# Mutations at the interface of a minibinder and a Streptomyces lipoprotein

The target is an SCO0607 family lipoprotein from an unclassified Streptomyces, or possibly one domain of it. The binder is a helical miniprotein of 77 residues.

Target sequence: MKDAICRGGEYPVMTVGGTGSACVSDGKPPPEGFTRYPDGKVPEHVDDSWDVYWRTHTLDDKGTIIDAPAPR

Starting binder sequence: DNLSIEEIERIFDEHIRELRRNFGMNFTVTDLLSAKTIANIARFIIEMYADDIPEYVFDMLRDMYRLRRRYLRLLAQ

Structure prediction before any mutation:
């Protein structure tokens, strides 16, 4: 149905303390402000259940899942 | 500039499509209403693309900050 989140040679990262995601080249660490998805909760395709889940949830600085904050 | 909320949203949609296409970034209009998110976008591009940043990116980022401020002002009316 939907495209893969990232193309071959890339892995998905999520915003820390907010929403939105990006694809990082294999071999590079997540840039500041982004982190890898928790194991078992990684979106694979656009609009799959985990992709939808992370639209309203995020991680705090300690890696705890919290509700996504209101826009500021 | 006298852009309406709807016109600002269309411009944000254009920038969101550009981010997805050229930088592999997936954000929504709501995300762009956070200044922290725009700063993270800028940092991502700088860290991942360093010496190959197209000149239009600086204009796009400036536009995002400016239109975010306008959008929030219009919502407060």
């Amino acid at each position: 149905m939907k495209d893969a989140i990232c193309r071959g040679g890339e892995y998905p990262v999520m915003t820390v303390g907010g929403t939105g995601s990006a694809c990082v080249s294999d071999g590079k660490p997540p840039p500041e402000g982004f982190t890898r998805y928790p194991d078992g909760k990684v979106p694979e395709h656009v609009d799959d259940s985990w992709d939808v889940y992370w639209r309203t949830h995020t991680l705090d600085d300690k890696g705890t899942i919290i509700d996504a904050p209101a826009p500021r | 500039d006298n852009l309406s909320i709807e016109e600002i949203e269309r411009i944000f949609d254009e920038h969101i499509r550009e981010l997805r296409r050229n930088f592999g970034m997936n954000f929504t209009v709501t995300d762009l209403l956070s200044a922290k998110t725009i700063a993270n976008i800028a940092r991502f591009i700088i860290e991942m693309y360093a010496d190959d940043i197209p000149e239009y990116v600086f204009d796009m980022l400036r536009d995002m900050y400016r239109l975010r401020r306008r959008y929030l002002r219009l919502l407060a009316q």

The site on the target comprises a strand from Ser21 to Ser25, the preceding Thr15 and Gly18 to Gly20 loop, a loop carrying Lys28 and Pro31 to Phe34, Ile5 near the N-terminus, and the tail from Ala68 to Arg72. A binder loop, Gly24 to Phe27, pairs with the strand through backbone hydrogen bonds. The binder's third helix lies over target Pro31 and Phe34, and its second and fourth helices meet the tail.

All structures and binding effects here are computed estimates, presumably reasonable but not measured. Each step mutates the parent, the best design up to that point, and is compared with it.

## The strand-pairing loop and its neighbours

Step 1 combines Asn26 to Leu, Leu33 to Val, Asn40 to Ile and Glu47 to Val, a set of interest because it is predicted to impair binding. Binder Leu26 keeps the backbone hydrogen bond with target Ser21, and Ile40 still rests on target Phe34. Binder Val33 sits more snugly against target Pro71, while Val47 removes a negative charge near target Glu32 but nearly loses hold of target Pro31. These mixed changes do not single out a cause, and the parent is kept.

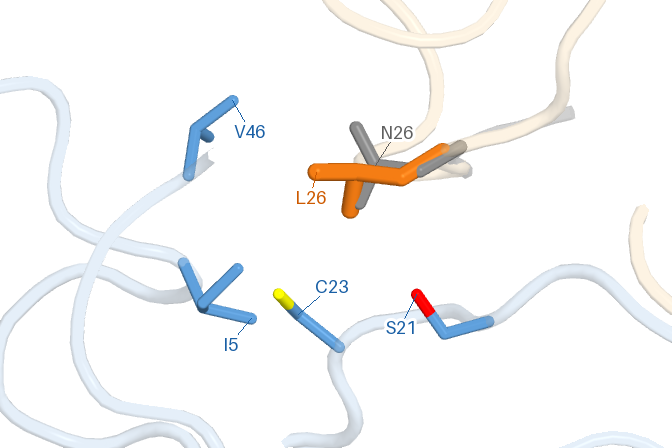
Binder Asn26 to Leu near target Ile5, Ser21 and Cys23, with the old side chain in gray, the new one in orange and target residues in blue. The close-ups each come from a single predicted structure, whose polar contacts are dashed; only those that persist from model to model count as bonds in the text.

Carrying Asn26 to Phe alone, the binder of step 2 is expected to attach more firmly. The backbone bond to target Ser21 persists, and the ring now lies along target Ser21, Ala22 and Cys23. A broad, flat side chain probably covers strand surface that neither Asn nor Leu covers. Binder Glu47 is also no longer close to the like charge of target Glu32. This design becomes the parent.

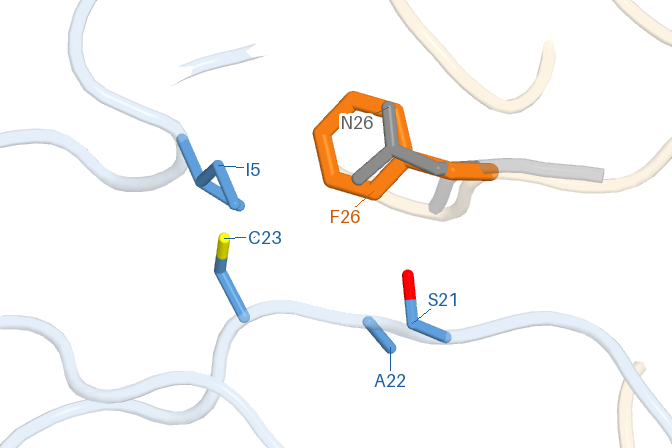
Binder Asn26 to Phe beside target Ser21, Ala22 and Cys23.

When introduced together in step 3, Phe26 to Tyr, Asn40 to Leu, Arg43 to Gln and Leu75 to Met have essentially no effect on predicted binding. Binder Tyr26 keeps the backbone pairing but trades its packing along the strand for contact with target Ile5, including a hydrogen bond to that residue's backbone. Binder Leu40 stays on target Phe34, Gln43 bonds to the backbone of target Glu32, and Met75 loses a marginal contact with target Arg72. Gains and losses may cancel, and none of the mutations is retained.

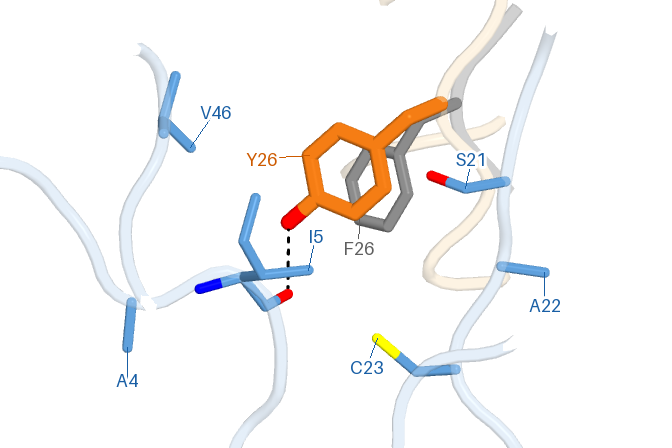
Binder Phe26 to Tyr with target Ile5 and the strand from Ser21 to Cys23.

## The third helix and the surface around target Thr15 and Phe34

Step 4 brings Thr30 to Arg, Ser34 to Asp, Thr37 to Glu and Asn40 to Gln, and merits attention because it improves modelled binding. Binder Thr37 has no stable partner, whereas Glu37 reaches target Thr15 and Gly18, hydrogen bonding to Thr15 and to the backbone of target Thr19 and Gly20. A carboxylate suits such a loop, since it accepts bonds from hydroxyls and backbone amides.

The longer binder Gln40 adds target Thr15 and Gly33 to its contact with Phe34, while binder positions 30 and 34 change little. Elsewhere, binder Phe27 gains target Thr15 and binder Glu47 bonds to the backbone of target Glu32, although binder Asp31 packs less against target Thr19. This step alone cannot divide the credit, and all four mutations are carried forward.

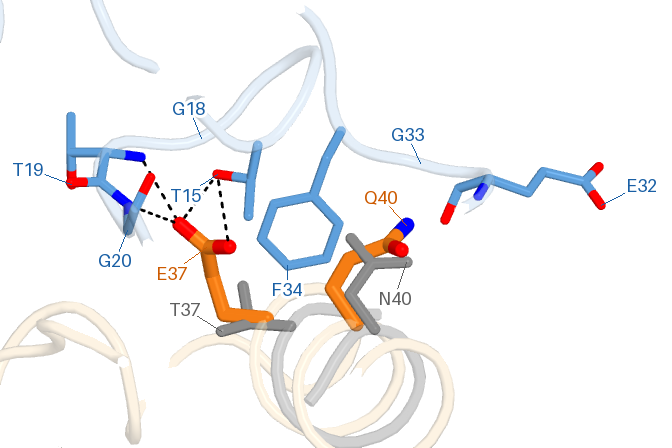
Binder Asn40 to Gln and Thr37 to Glu with target Thr15, Gly18 to Gly20, Gly33 and Phe34.

With Phe44 to Ser in step 5, the binder is predicted to attach far less firmly. In the parent, the ring sits among target Ala22, Val24, Pro31 and Phe34, a hydrophobic patch between strand and loop. With Ser, no reliable bound arrangement emerges, presumably because a small polar group leaves that patch unfilled. Phe44 stays.

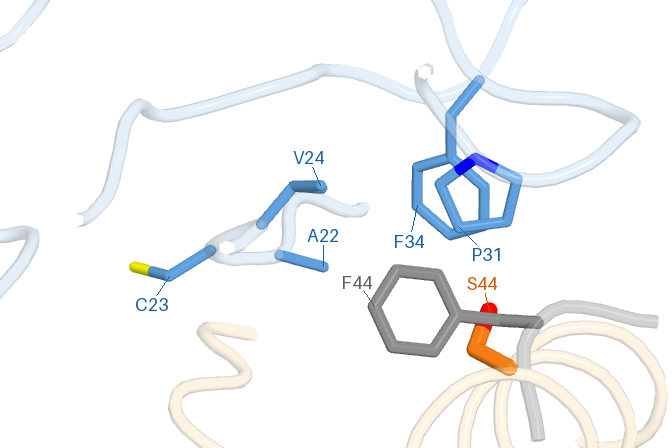
Binder Phe44 to Ser among target Ala22, Val24, Pro31 and Phe34.

Introduced in step 6, Glu37 to Asn greatly impairs computed binding. The shorter, neutral side chain only grazes target Thr15, Gly18 and Thr19, and the hydrogen bonds of Glu37 disappear. Binder Met25 and Phe27 also lose packing, and new bonds from binder Gln40 to the backbone of target Glu32 and Gly33 evidently do not compensate. The mutation is dropped, and the result supports a substantial role for Glu37 in step 4.

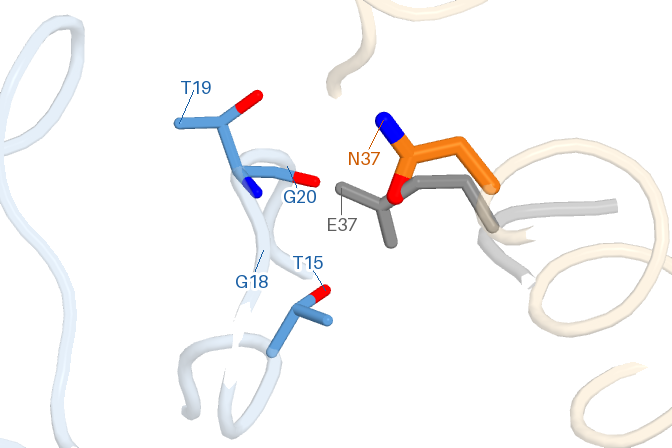
Binder Glu37 to Asn facing target Thr15, Gly18, Thr19 and Gly20.

Glu37 to Asp, in step 7, is informative because it impairs predicted binding while preserving the charge. Shorter by one methylene, Asp retains just a faint contact with target Gly18 and none of the hydrogen bonds. Reach therefore appears to matter, and the smaller penalty than with Asn suggests that negative charge may help too. The parent keeps Glu37.

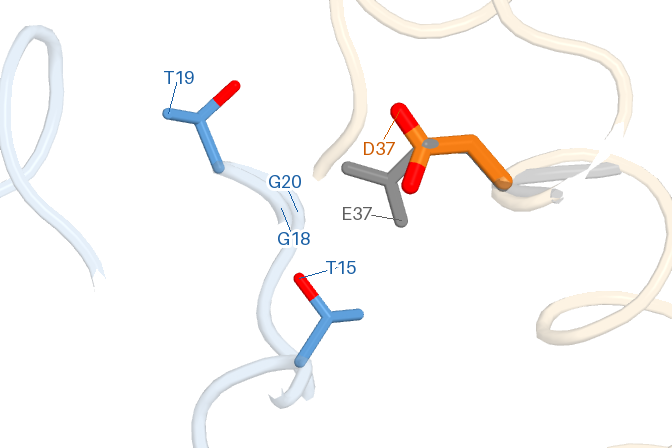
Binder Glu37 to Asp beside target Thr15 and the Gly18 to Gly20 loop.

## The target's tail and its Pro31 loop

Carrying Ala35 to Val and Arg43 to Lys, the binder of step 8 is expected to attach about as firmly as the parent. Binder position 35 bonds to target Arg72 backbone to backbone, which either side chain permits. Binder Lys43 has less contact with target Glu32 than Arg does, at no evident net cost. Neither mutation is adopted.

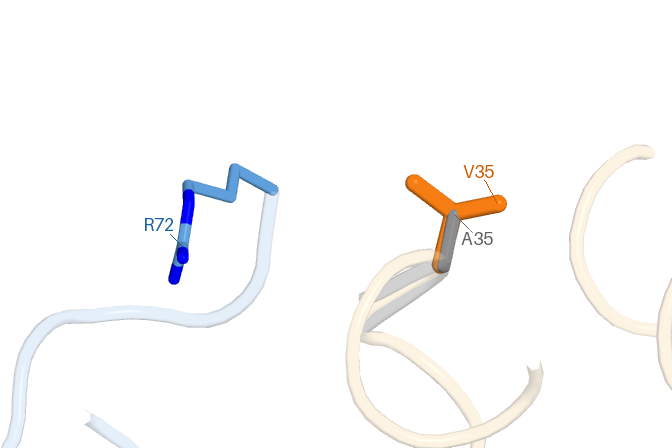
Binder Ala35 to Val next to target Arg72.

When placed in the binder in step 9, Arg30 to Leu leaves modelled binding about the same. Both side chains lean on target Pro71, as the original Thr does, so this contact probably needs some aliphatic surface and no particular charge. Arg30 remains.

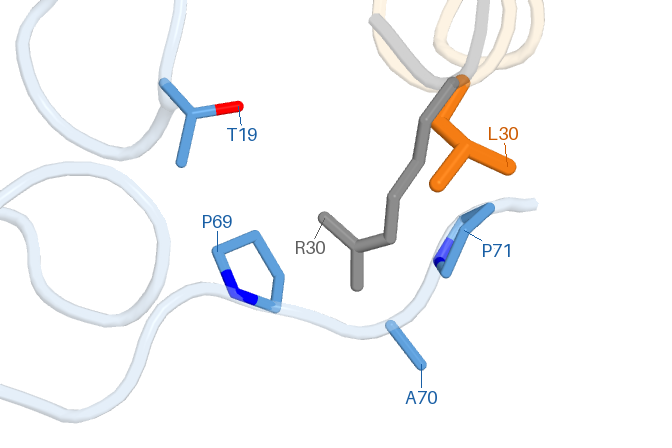
Binder Arg30 to Leu near target Pro69, Ala70 and Pro71.

Step 10 pairs Glu47 to Ala with Leu72 to Phe, and is worth a look because it improves predicted binding. Binder Ala47 gives up a hydrogen bond to the backbone of target Glu32 but still contacts target Pro31. Binder Phe72 just brushes target Pro71, where Leu has no lasting contact. Removing an acid near target Glu32 may help, but the contacts do not clearly explain the gain, and neither mutation is tested alone. Both enter the parent.

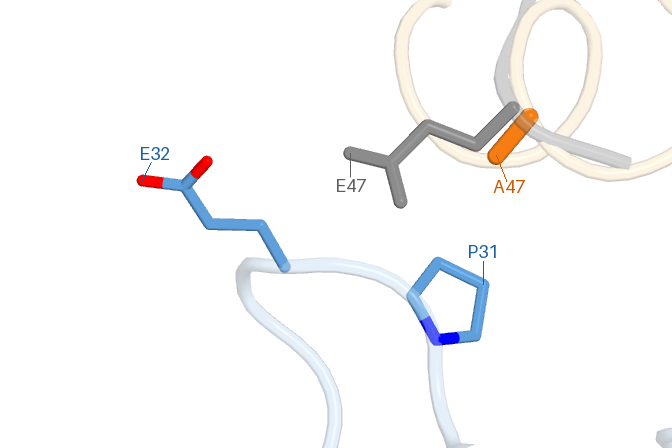
Binder Glu47 to Ala beside target Pro31 and Glu32.

## The patch between target Val24 and Phe34

With Phe44 to Leu in step 11, the binder is expected to hold the target far less firmly. Leu still meets target Pro31 and Phe34 but no longer reaches Ala22 and Val24 on the target strand. Binder Met25 also loses target Ala22, and binder Met48 loses target Lys28 and Pro31, although binder Lys36 gains a bond to the backbone of target Val16. Hydrophobicity alone seems insufficient without the span of the ring, and the parent stands.

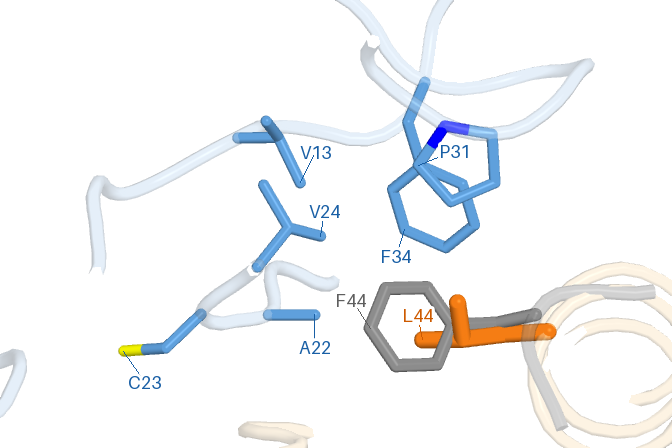
Binder Phe44 to Leu with target Ala22, Val24, Pro31 and Phe34.

Introduced into the current parent in step 12, Phe44 to Ser again severely impairs predicted binding. As in step 5, the binder cannot be placed on the target with confidence. Binder Ala47 and Phe72 apparently cannot make up for an empty hydrophobic patch, so Phe44 is retained.

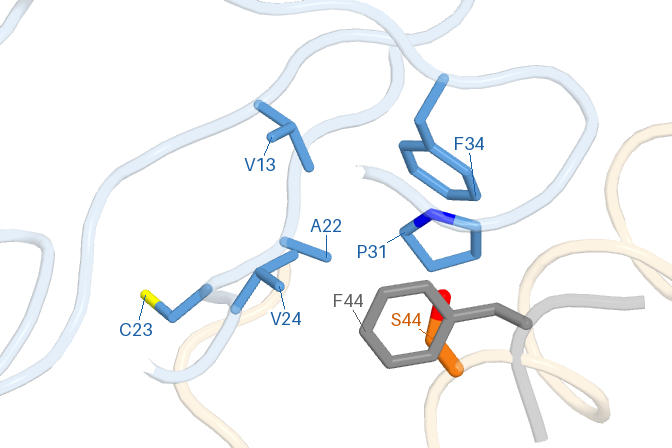
Binder Phe44 to Ser with target Val13, Ala22, Val24, Pro31 and Phe34.

## The target strand and the loop around Thr19

Step 13 joins Gly24 to Met, Phe26 to Val, Glu37 to Leu and Phe72 to Trp, a combination notable for greatly impairing computed binding. Binder Met24 contacts target Cys6, Arg7 and Cys23 but loses the backbone bond to Cys23. Binder Val26 keeps its backbone bond without the ring's packing, and Leu37 touches target Thr15 with a side chain that cannot hydrogen bond. Binder Trp72 settles against target Pro71, while binder Gln40 withdraws from target Thr15 and Gly33. The added nonpolar contact probably cannot repay these losses, though no single mutation can be blamed. All are discarded.

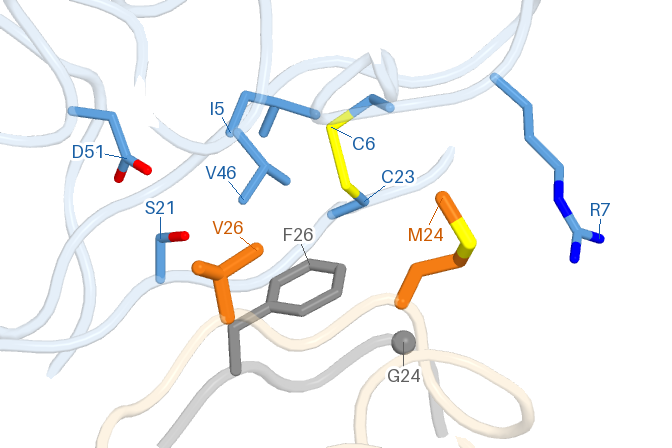
Binder Phe26 to Val and Gly24 to Met near target Cys6, Arg7, Ser21 and Cys23.

Carrying Ala35 to Leu, Glu37 to Arg, Gln40 to Thr and Arg43 to Lys, the binder of step 14 is predicted to attach much less firmly. Binder Arg37 reaches target Thr15 and Gly18 and bonds to the backbone of target Thr19, but the bonds to target Thr15 and Gly20 are gone. Arg donates hydrogen bonds where Glu accepts them, so length alone may not suffice. Binder Thr40 retains only target Phe34, and binder Met25 and Phe27 lose some packing. Binder Leu35 preserves the backbone bond with target Arg72 and Lys43 forms a salt bridge with target Glu32, yet the set is not kept.

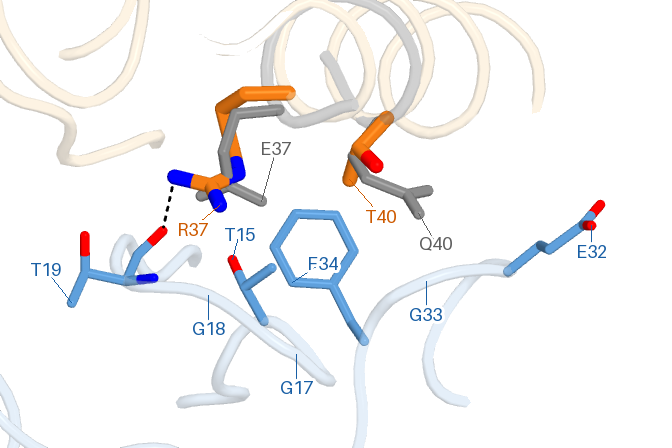
Binder Glu37 to Arg and Gln40 to Thr with target Thr15, Gly18, Thr19, Gly33 and Phe34.

When combined in step 15, Phe27 to Ala, Asp31 to Glu, Ala35 to Thr and Glu37 to Leu sharply impair modelled binding. No dependable complex results, so only the parent's contacts can be read. There, binder Phe27 covers target Thr15, Gly20 and Phe34, while binder Asp31 and Glu37 both bond to target Thr19. Removing the ring and the Glu37 carboxylate together plausibly undoes this region, but their shares are unknown. The parent is unchanged.

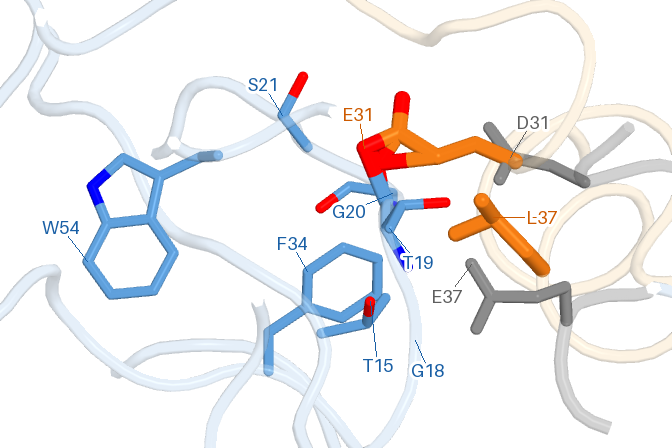
Binder Glu37 to Leu and Asp31 to Glu around target Thr15, Gly18, Thr19 and Gly20.

Met25 to Leu with Asp31 to Ala, in step 16, deserves mention because it impairs predicted binding. The branched binder Leu25 keeps target Phe34 but misses target Ala22, and binder Ala31 loses the hydrogen bond to target Thr19. Packing also thins at binder Phe27, Glu37 and Met48. Either mutation could be responsible, and neither is carried forward.

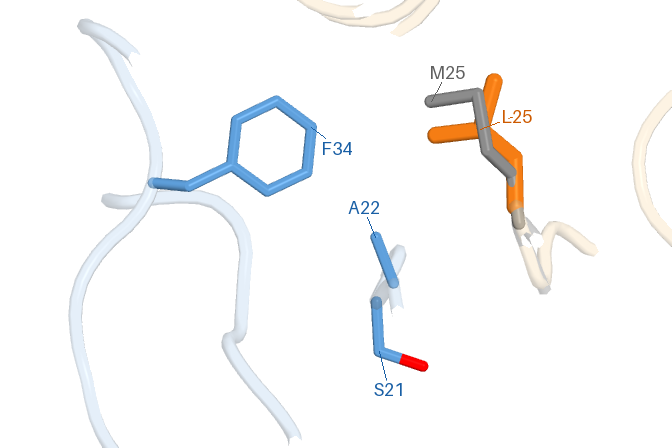
Binder Met25 to Leu beside target Ser21, Ala22 and Phe34.

## The resulting interface

The best design is that of step 10, which is predicted to bind far better than the start and has a confidently modelled interface. It carries Asn26 to Phe, Thr30 to Arg, Ser34 to Asp, Thr37 to Glu, Asn40 to Gln, Glu47 to Ala and Leu72 to Phe.

Final binder sequence: DNLSIEEIERIFDEHIRELRRNFGMFFTVRDLLDAKEIAQIARFIIAMYADDIPEYVFDMLRDMYRLRRRYFRLLAQ

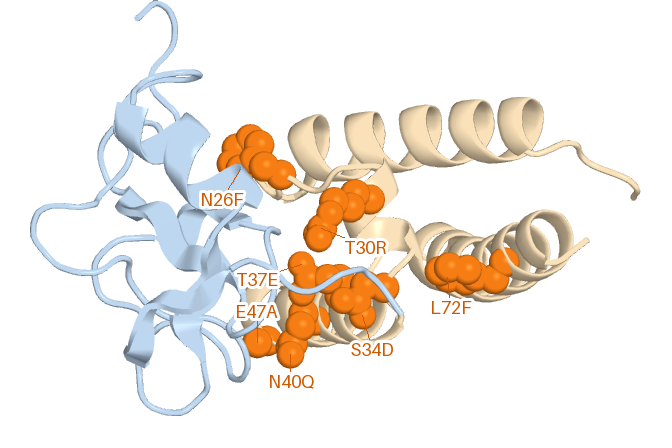
The whole final complex, with the target in pale blue, the binder in pale orange and side chains that differ from the start as orange spheres.

The predictions favor a binder with Phe44 spanning the hydrophobic patch of target Ala22, Val24, Pro31 and Phe34, and with Glu37 extending a carboxylate to target Thr15 and the backbone of Thr19 and Gly20. They also favor backbone pairing with the target strand through binder Gly24 and position 26, with an aromatic ring at 26.

Evidence from combined mutations is less certain, but supports keeping binder Met25 and Phe27 for nonpolar packing, Asp31 for its hydrogen bond, Gln40 for its reach, and the small Ala47 together with Phe72. Binder positions 30, 35 and 43 appear more tolerant. The changes to avoid, as modelled, are a smaller side chain at 44, a shorter one at 37, and probably any nonpolar or positive residue at 37 or any added bulk that costs a backbone bond to the strand.